# A nanobody on the helical face of a NIPSNAP domain

The surface covered by this nanobody was mostly helical, with exposed leucine, methionine and phenylalanine side chains lying among acidic and polar ones, and a few strand residues at one edge. It belonged to a NIPSNAP domain-containing protein from Chloroflexota.

Target sequence: MAILQRRIFYGKVGKGAELIEHVRRMDAIMTDHGVVNSMKVLSDFNSGRTDRTDRIVVEFRYDSLSDMESVETQMLTEPGSQKDFDEFVAGLGELIHHSEVEHWRLHS

Starting nanobody: QVQLVESGGGLVQAGGSLRLSCAASGRNFSDYVMGWFRQAPGKERDIVAAIARILGITYYADSVKGRFTISRDNAKNTVYLQMNSLKPEDTAVYYCNALDPDFPDVGGGFSWGQGTQVTVSS

Backbone model:
């Protein structure tokens, strides 16, 4: 059963563009450490309210729950991976005030 | 944050066994990917083993496969490392490590214990 993970980042006022740039670094981190991923970055653009683009959604698709858990354990495989992730998380903390995560089963 | 305390280290003869424990407190233990790392003098910390949070998918470094077993007991908020057929090369400080992959907010990311010394004599 395929899994869709949505990470919803609530950016601090005016940080939306910087947040988009920052979340793109996660793809680079995963690639540098041999982790294949399907990351998609989405921003809100409804009703011409562009001053409200500070909320960013990041989606990951996994072929199964075991695939998702294999990726999660790979984050612990080497100190370089952990350091890069910790730096990413620290930078994220400067840009958001809140986050949520959702896990969805994809039915075909 | 989760707080991690390792125990069970000590001096053991080559070929012997030890079981390390890591007690976790604070946040919900079942939300964490758990791992064991080790650091020998003058070397960087290296992964030993890791265990996922839902299905319990495990990972082992090649140097310990077949000798070490990671397990977790969510009811006791504890992760274990069973170390068999110990070699002098396994001598290191062993660290417990945790990550909540869902909520790595500010001050989050990886959490580390203080470590426990394992010494394997020939």
């Amino acid at each position: 059963m395929a899994i869709l993970q949505r990470r919803i980042f609530y950016g601090k006022v005016g940080k939306g563009a910087e947040l988009i740039e920052h979340v793109r670094r996660m793809d680079a981190i995963m690639t540098d450490h041999g982790v294949v991923n399907s990351m998609k970055v989405l921003s809100d653009f409804n009703s011409g309210r562009t001053d409200r683009t500070d909320r960013i959604v990041v989606e990951f698709r996994y072929d199964s729950l075991s695939d998702m858990e294999s990726v999660e354990t790979q984050m612990l495989t080497e100190p370089g991976s952990q350091k890069d992730f910790d730096e990413f998380v620290a930078g994220l903390g400067e840009l958001i005030h809140h986050s949520e995560v959702e896990h969805w089963r994809l039915h075909s | 944050q989760v707080q991690l305390v390792e125990s069970g280290g000590g001096l053991v003869q080559a070929g012997g066994s030890l079981r390390l424990s890591c007690a976790a407190s604070g946040r919900n233990f079942s939300d964490y990917v758990m791992g064991w790392f080790r650091q020998a003098p003058g070397k960087e910390r290296d992964i030993v083993a890791a265990i996922a949070r839902i299905l319990g998918i495990t990972y082992y470094a090649d140097s310990v496969k077949g000798r070490f077993t990671i397990s977790r007991d969510n009811a006791k908020n504890t992760v274990y490392l069973q170390m068999n057929s110990l070699k002098p090369e396994d001598t290191a400080v062993y660290y417990c490590n945790a990550l909540d992959p869902d909520f790595p907010d500010v001050g989050g990311g990886f959490s580390w214990g203080q470590g426990t010394q394992v010494t394997v004599s020939s």

Residues were numbered sequentially along each chain, without an antibody numbering scheme. The nanobody's CDR2 loop lay along the target helix bearing Leu65, Glu69 and Glu72, while CDR3 reached toward the target's Phe85 and Val101. Nothing here was measured: all structures were predicted, and each outcome came from comparing computed interfaces. Every design was built on the running best and judged against it.

## 1. p.Val33Lys

The binder's Val33, in CDR1, rested against the target's Thr73 and Leu76. With lysine there, predicted affinity decreased sharply. The model could not place the variant reliably, so there were no new contacts to read. A long, charged side chain probably fitted poorly beside an exposed leucine. The starting design remained the running best.

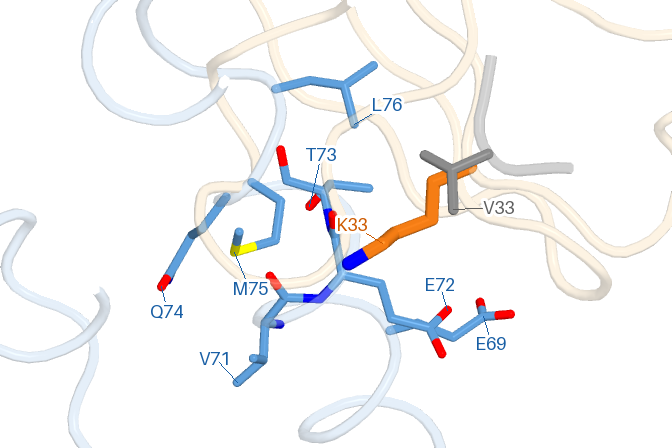
p.Val33Lys laid onto the earlier pose near target Thr73 and Leu76, with the old side chain gray, the new one orange and target residues blue. In every panel, a dashed line is a polar contact in that particular model; only those that persist from model to model count as bonds in the text.

## 2. p.Phe103Ile

In CDR3, the binder's Phe103 lay against target Val101. The isoleucine variant was predicted to bind more weakly and was set aside. Ile103 found no lasting partner, and other CDR3 contacts disappeared, including the hydrogen bond from Asp105 to target Ser99. The ring's reach may have helped seat the whole loop.

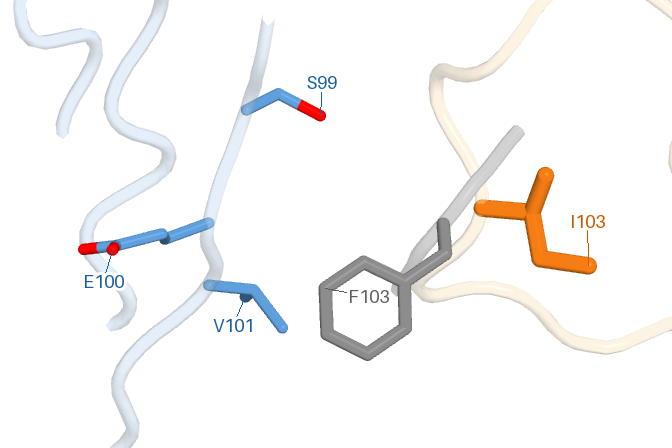
p.Phe103Ile beside target Ser99, Glu100 and Val101.

## 3. p.Gly108Ser

Gly108, also in CDR3, only grazed the target's Val89. Serine brought a predicted gain, and this design became the running best.

Ser108 formed a hydrogen bond with target Asp86, a natural pairing of hydroxyl and carboxylate. The binder's Asn97 gained another with target Gln82, while its Leu99 and Phe103 exchanged earlier partners for target Met75. The benefit may have come from this resettling of the loop as much as from the serine's own bond.

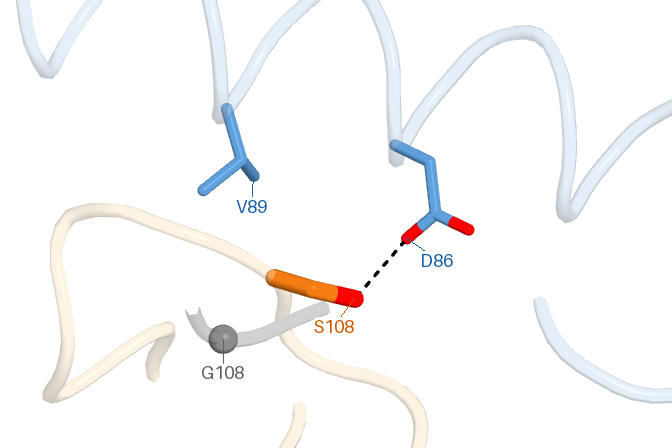
p.Gly108Ser with target Asp86 and Val89.

## 4. p.Asn97Thr + p.Phe110Ala

The binder's Asn97 held that bond to target Gln82, and its Phe110 leaned on target Met75 and Gln82. Substituting both left predicted affinity about level, and neither change was kept.

Thr97 touched target Leu76, Ala110 bonded through its backbone to target Asp86, and the binder's Trp112 met target Gln82. These contacts may have offset the loss of the ring and of Ser108's hydrogen bond.

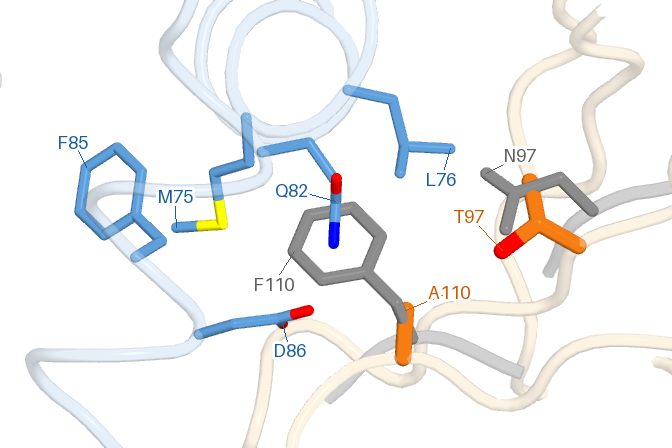
p.Asn97Thr + p.Phe110Ala among target Met75, Leu76, Gln82, Phe85 and Asp86.

## 5. p.Ala52Arg + p.Tyr59Ile

In CDR2, Ala52 sat against target Glu69, and Tyr59 against target Thr77. By the model, the double variant was far less likely to bind, and it was dropped. No dependable pose emerged. Arginine may have been too large for the alanine's space despite the nearby acid, but removing the tyrosine could also have been responsible.

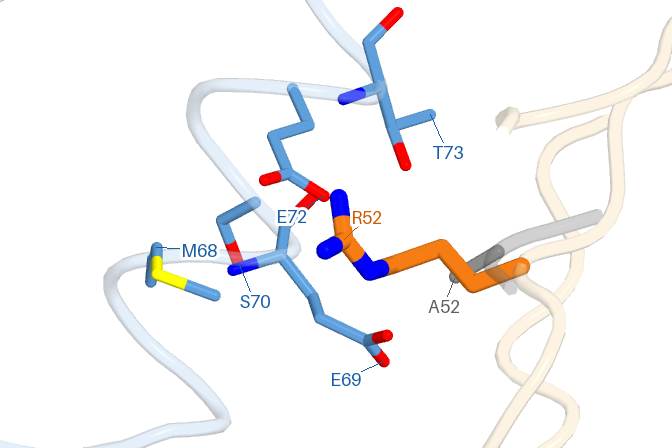
p.Ala52Arg laid onto the earlier pose near target Glu69, Glu72 and Thr73.

## 6. p.Tyr59His + p.Ser108Tyr

Here the binder's Tyr59, on target Thr77, was substituted together with Ser108, the partner of target Asp86. The result was inferior by the score, so the running best stood.

His59 kept the contact with Thr77 and added a hydrogen bond to it. Tyr108 made no consistent contact, and the binder's Phe103 left target Met75. A bulky residue at 108 plausibly unsettled CDR3, although the two effects could not be separated.

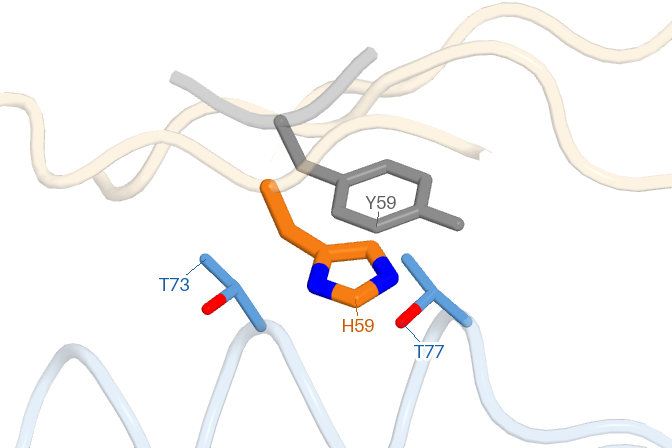
p.Tyr59His beside target Thr73 and Thr77.

## 7. p.Leu99Tyr

The binder's Leu99 nestled against target Met75 and Leu76. Tyrosine produced a predicted loss and was not retained.

Tyr99 reached target Leu76 and Phe85 and hydrogen-bonded to the backbone of target Glu72. However, neither it nor the binder's Phe103 now touched Met75, and the binder's Val33 came off Leu76. Although contacts appeared elsewhere, the larger ring seemed to disturb a hydrophobic cluster that leucine fitted well.

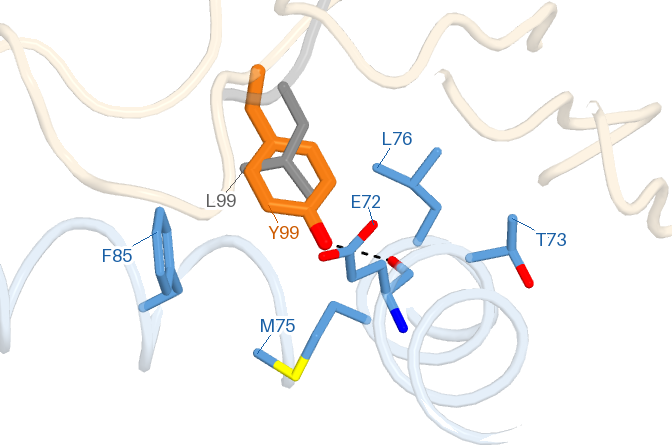
p.Leu99Tyr with target Glu72, Met75, Leu76 and Phe85.

## 8. p.Ile57Lys + p.Val106Leu

Ile57 in CDR2 touched target Ser66, and Val106 in CDR3 touched target Gly93 and Ile96. This design was predicted to bind more tightly, and both substitutions entered the running best.

Lys57 hydrogen-bonded to target Ser70, while Leu106 kept only the Ile96 contact. An amine plausibly suited this polar, acidic stretch of helix better than a hydrocarbon did, but neither substitution was tested alone.

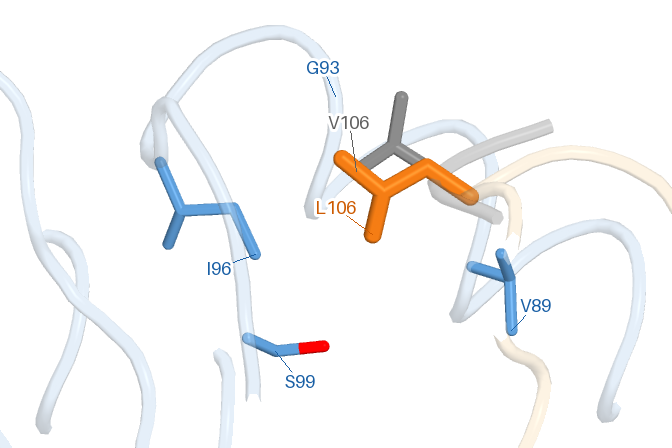
p.Val106Leu near target Val89, Gly93 and Ile96.

## 9. p.Leu55Gln + p.Asp102Glu

The binder's Leu55 covered target Leu65, Ser66 and Glu69, bonding to the last through its backbone, and Asp102 touched target Val101. Predicted affinity hardly moved, and the running best was unchanged.

Gln55 preserved the Leu65 contact and the backbone bond, and Glu102 stayed on Val101. A main-chain bond can survive a change of side chain, which may explain the tolerance at 55.

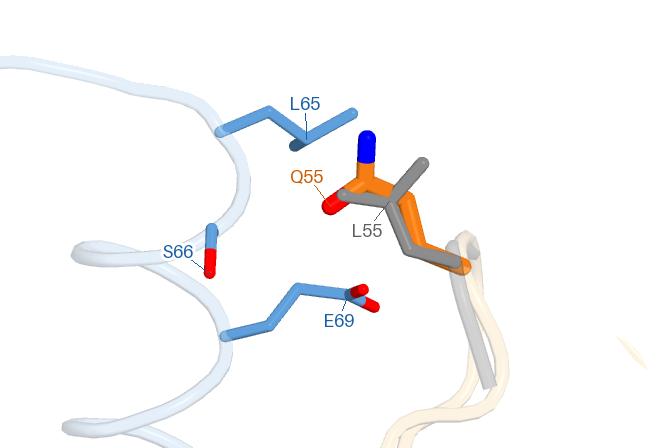
p.Leu55Gln against target Leu65, Ser66 and Glu69.

## 10. p.Asp102Ile + p.Leu106Phe

The binder's Asp102 and Leu106 contacted target Val101 and Ile96, respectively. Their replacements scored about even with the running best and were not adopted.

Ile102 stayed on Val101 and made a backbone bond to target Arg7, while Phe106 spread over target Val89, Gly93 and Ile96. Meanwhile, the binder's Phe103 lost target Met75 and Phe85, and Lys57 lost its bond to target Ser70. Gains and losses apparently cancelled.

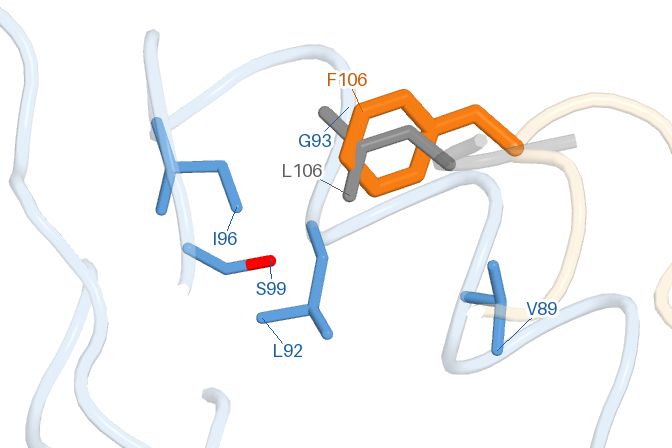
p.Leu106Phe over target Val89, Gly93 and Ile96.

## 11. p.Arg53Leu

Arg53 in CDR2 formed a salt bridge with target Glu72. Leucine caused a large predicted loss and was discarded.

Leu53 merely brushed target Glu69. The binder's Leu99 also came away from target Met75 and Leu76, and its Pro101 from Glu72, despite a few new contacts elsewhere. The salt bridge probably anchored the binder while balancing an acid that leucine could not neutralize.

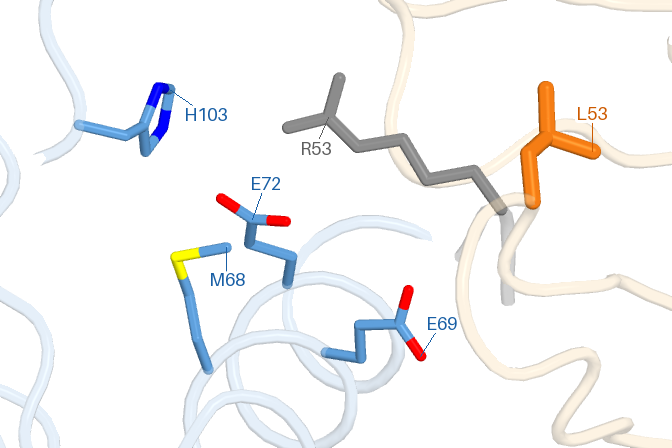
p.Arg53Leu near target Glu69 and Glu72.

## 12. p.Asp102Asn

The binder's Asp102, on target Val101, was now substituted alone. The model found little difference, and aspartate stayed. Asn102 made the same contact. Taken with the glutamate and isoleucine designs, this suggested that charge mattered little at this position.

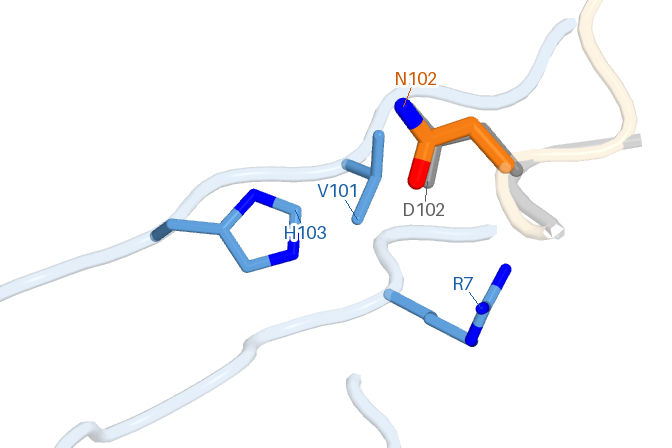
p.Asp102Asn with target Arg7, Val101 and His103.

## 13. p.Ala52Gly + p.Gly109Pro

The binder's Ala52 pressed on target Glu69, while Gly109 only skimmed target Asp86. Predicted affinity increased, and the pair was carried into the running best.

Gly52 made only light contact with target Glu69 and Thr73, but the binder's Gly56 gained a backbone bond to Glu69, and Lys57 now touched and hydrogen-bonded to target Ser66. Pro109 settled on target Val89. Losing a methyl group may have let CDR2 sit closer, and proline may have stiffened CDR3. Either or both could have supplied the gain.

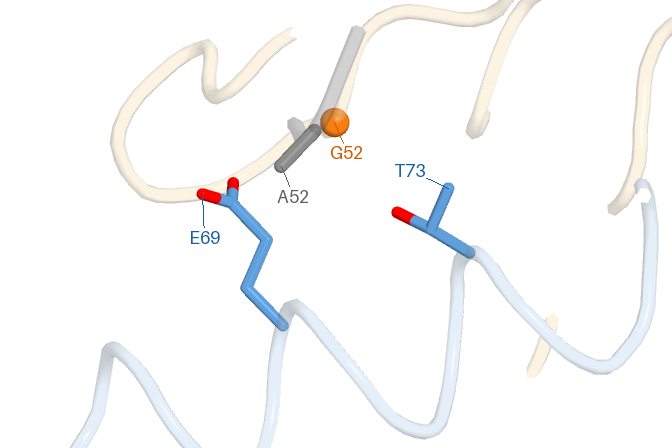
p.Ala52Gly beside target Glu69 and Thr73.

## 14. p.Ile54Leu

Ile54 in CDR2 lay across target Leu65, Met68 and Glu69, with a backbone bond to Glu69. Leucine was essentially equivalent by the score, so isoleucine remained. Leu54 reproduced all of those contacts, suggesting that hydrophobic bulk mattered more than branching.

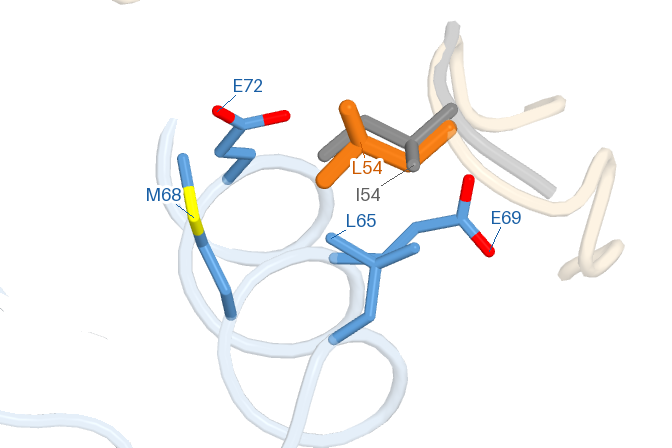
p.Ile54Leu against target Leu65, Met68 and Glu69.

## 15. p.Ile54Arg

The same binder isoleucine, spanning target Leu65, Met68 and Glu69, was changed to arginine. The variant was predicted to bind much more weakly and was not kept.

Arg54 retained Leu65, Met68 and the backbone bond, and even added a salt bridge to target Glu72. Yet the binder's Asn97 lost target Leu76 and Gln82, and its Phe103 lost target Arg7. Placing a charge on a hydrophobic patch, next to Arg53, may have cost more than the bridge returned.

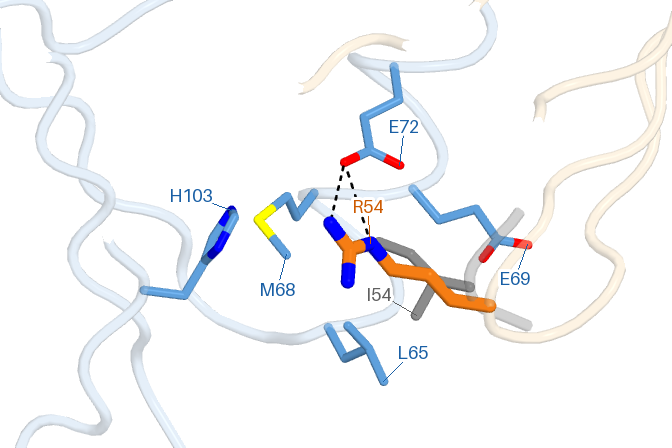
p.Ile54Arg with target Leu65, Met68, Glu69 and Glu72.

## 16. p.Ile54Thr + p.Tyr59Glu

The binder's Ile54, on target Leu65, Met68 and Glu69, was substituted along with Tyr59, on target Thr77. Predicted affinity fell steeply, leaving the running best in place.

The binder shifted position. Thr54 kept Leu65 and the backbone bond but lost Met68, Glu59 touched target Thr73 and Thr77, and the binder's Phe37 and Asn97 left target Leu76. Reduced hydrophobic cover, an added acid near an acidic helix, or both may have been responsible.

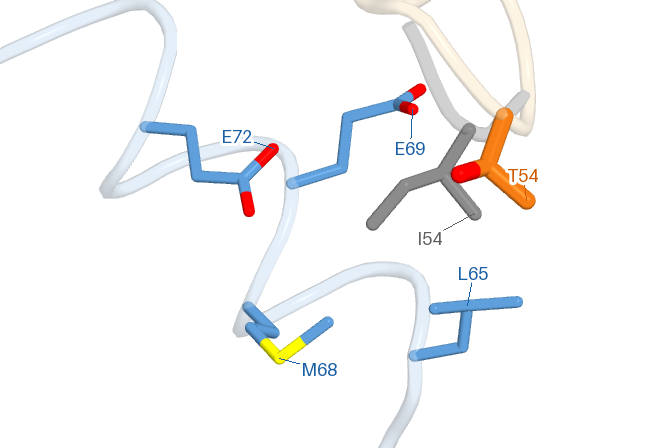
p.Ile54Thr near target Leu65, Met68 and Glu69.

## What the predictions favored

The best overall was design 13, carrying p.Ala52Gly + p.Ile57Lys + p.Val106Leu + p.Gly108Ser + p.Gly109Pro. Its interface was modelled with confidence, and it was predicted to bind far more tightly than the starting nanobody.

Final nanobody: QVQLVESGGGLVQAGGSLRLSCAASGRNFSDYVMGWFRQAPGKERDIVAAIGRILGKTYYADSVKGRFTISRDNAKNTVYLQMNSLKPEDTAVYYCNALDPDFPDLGSPFSWGQGTQVTVSS

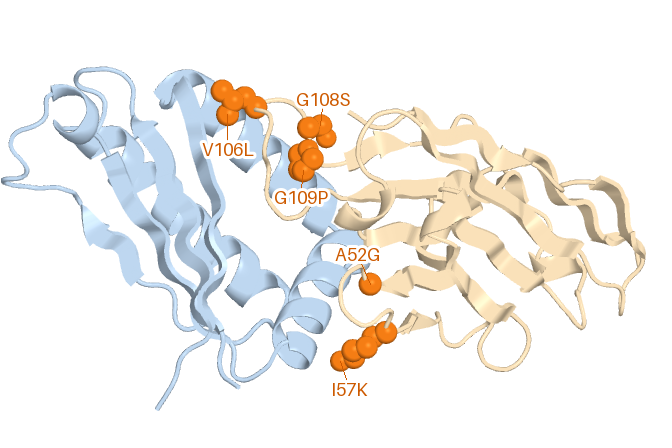
The final complex, with the target pale blue, the binder pale orange and the side chains that differ from the start as orange spheres.

Along the target's acidic helix, the predictions favored binder Arg53 paired with target Glu72, isoleucine or leucine at 54 over target Leu65 and Met68, and CDR2 backbone bonds to target Glu69. A small residue at binder position 52 and lysine at 57, beside target Ser66 and Ser70, also looked favorable, though each arrived with a second substitution.

On the hydrophobic patch around target Met75, Leu76, Phe85 and Val89, the model favored the binder's Val33, Leu99 and aromatic Phe103. Serine at binder position 108 suited the region around target Asp86, with Leu106 and Pro109 as plausible supports. Binder position 102 was permissive, and 55, 97, 106 and 110 tolerated change within pairs.

The predictions argued against removing the binder's Arg53, putting a positive charge at 33 or 54, shrinking Phe103 or enlarging Leu99. Bulk at 52 or 108 and replacement of Tyr59 appeared only in paired designs with predicted losses, so those cautions were less certain. Overall, new polar bonds were favored only when the hydrophobic core of the interface stayed covered.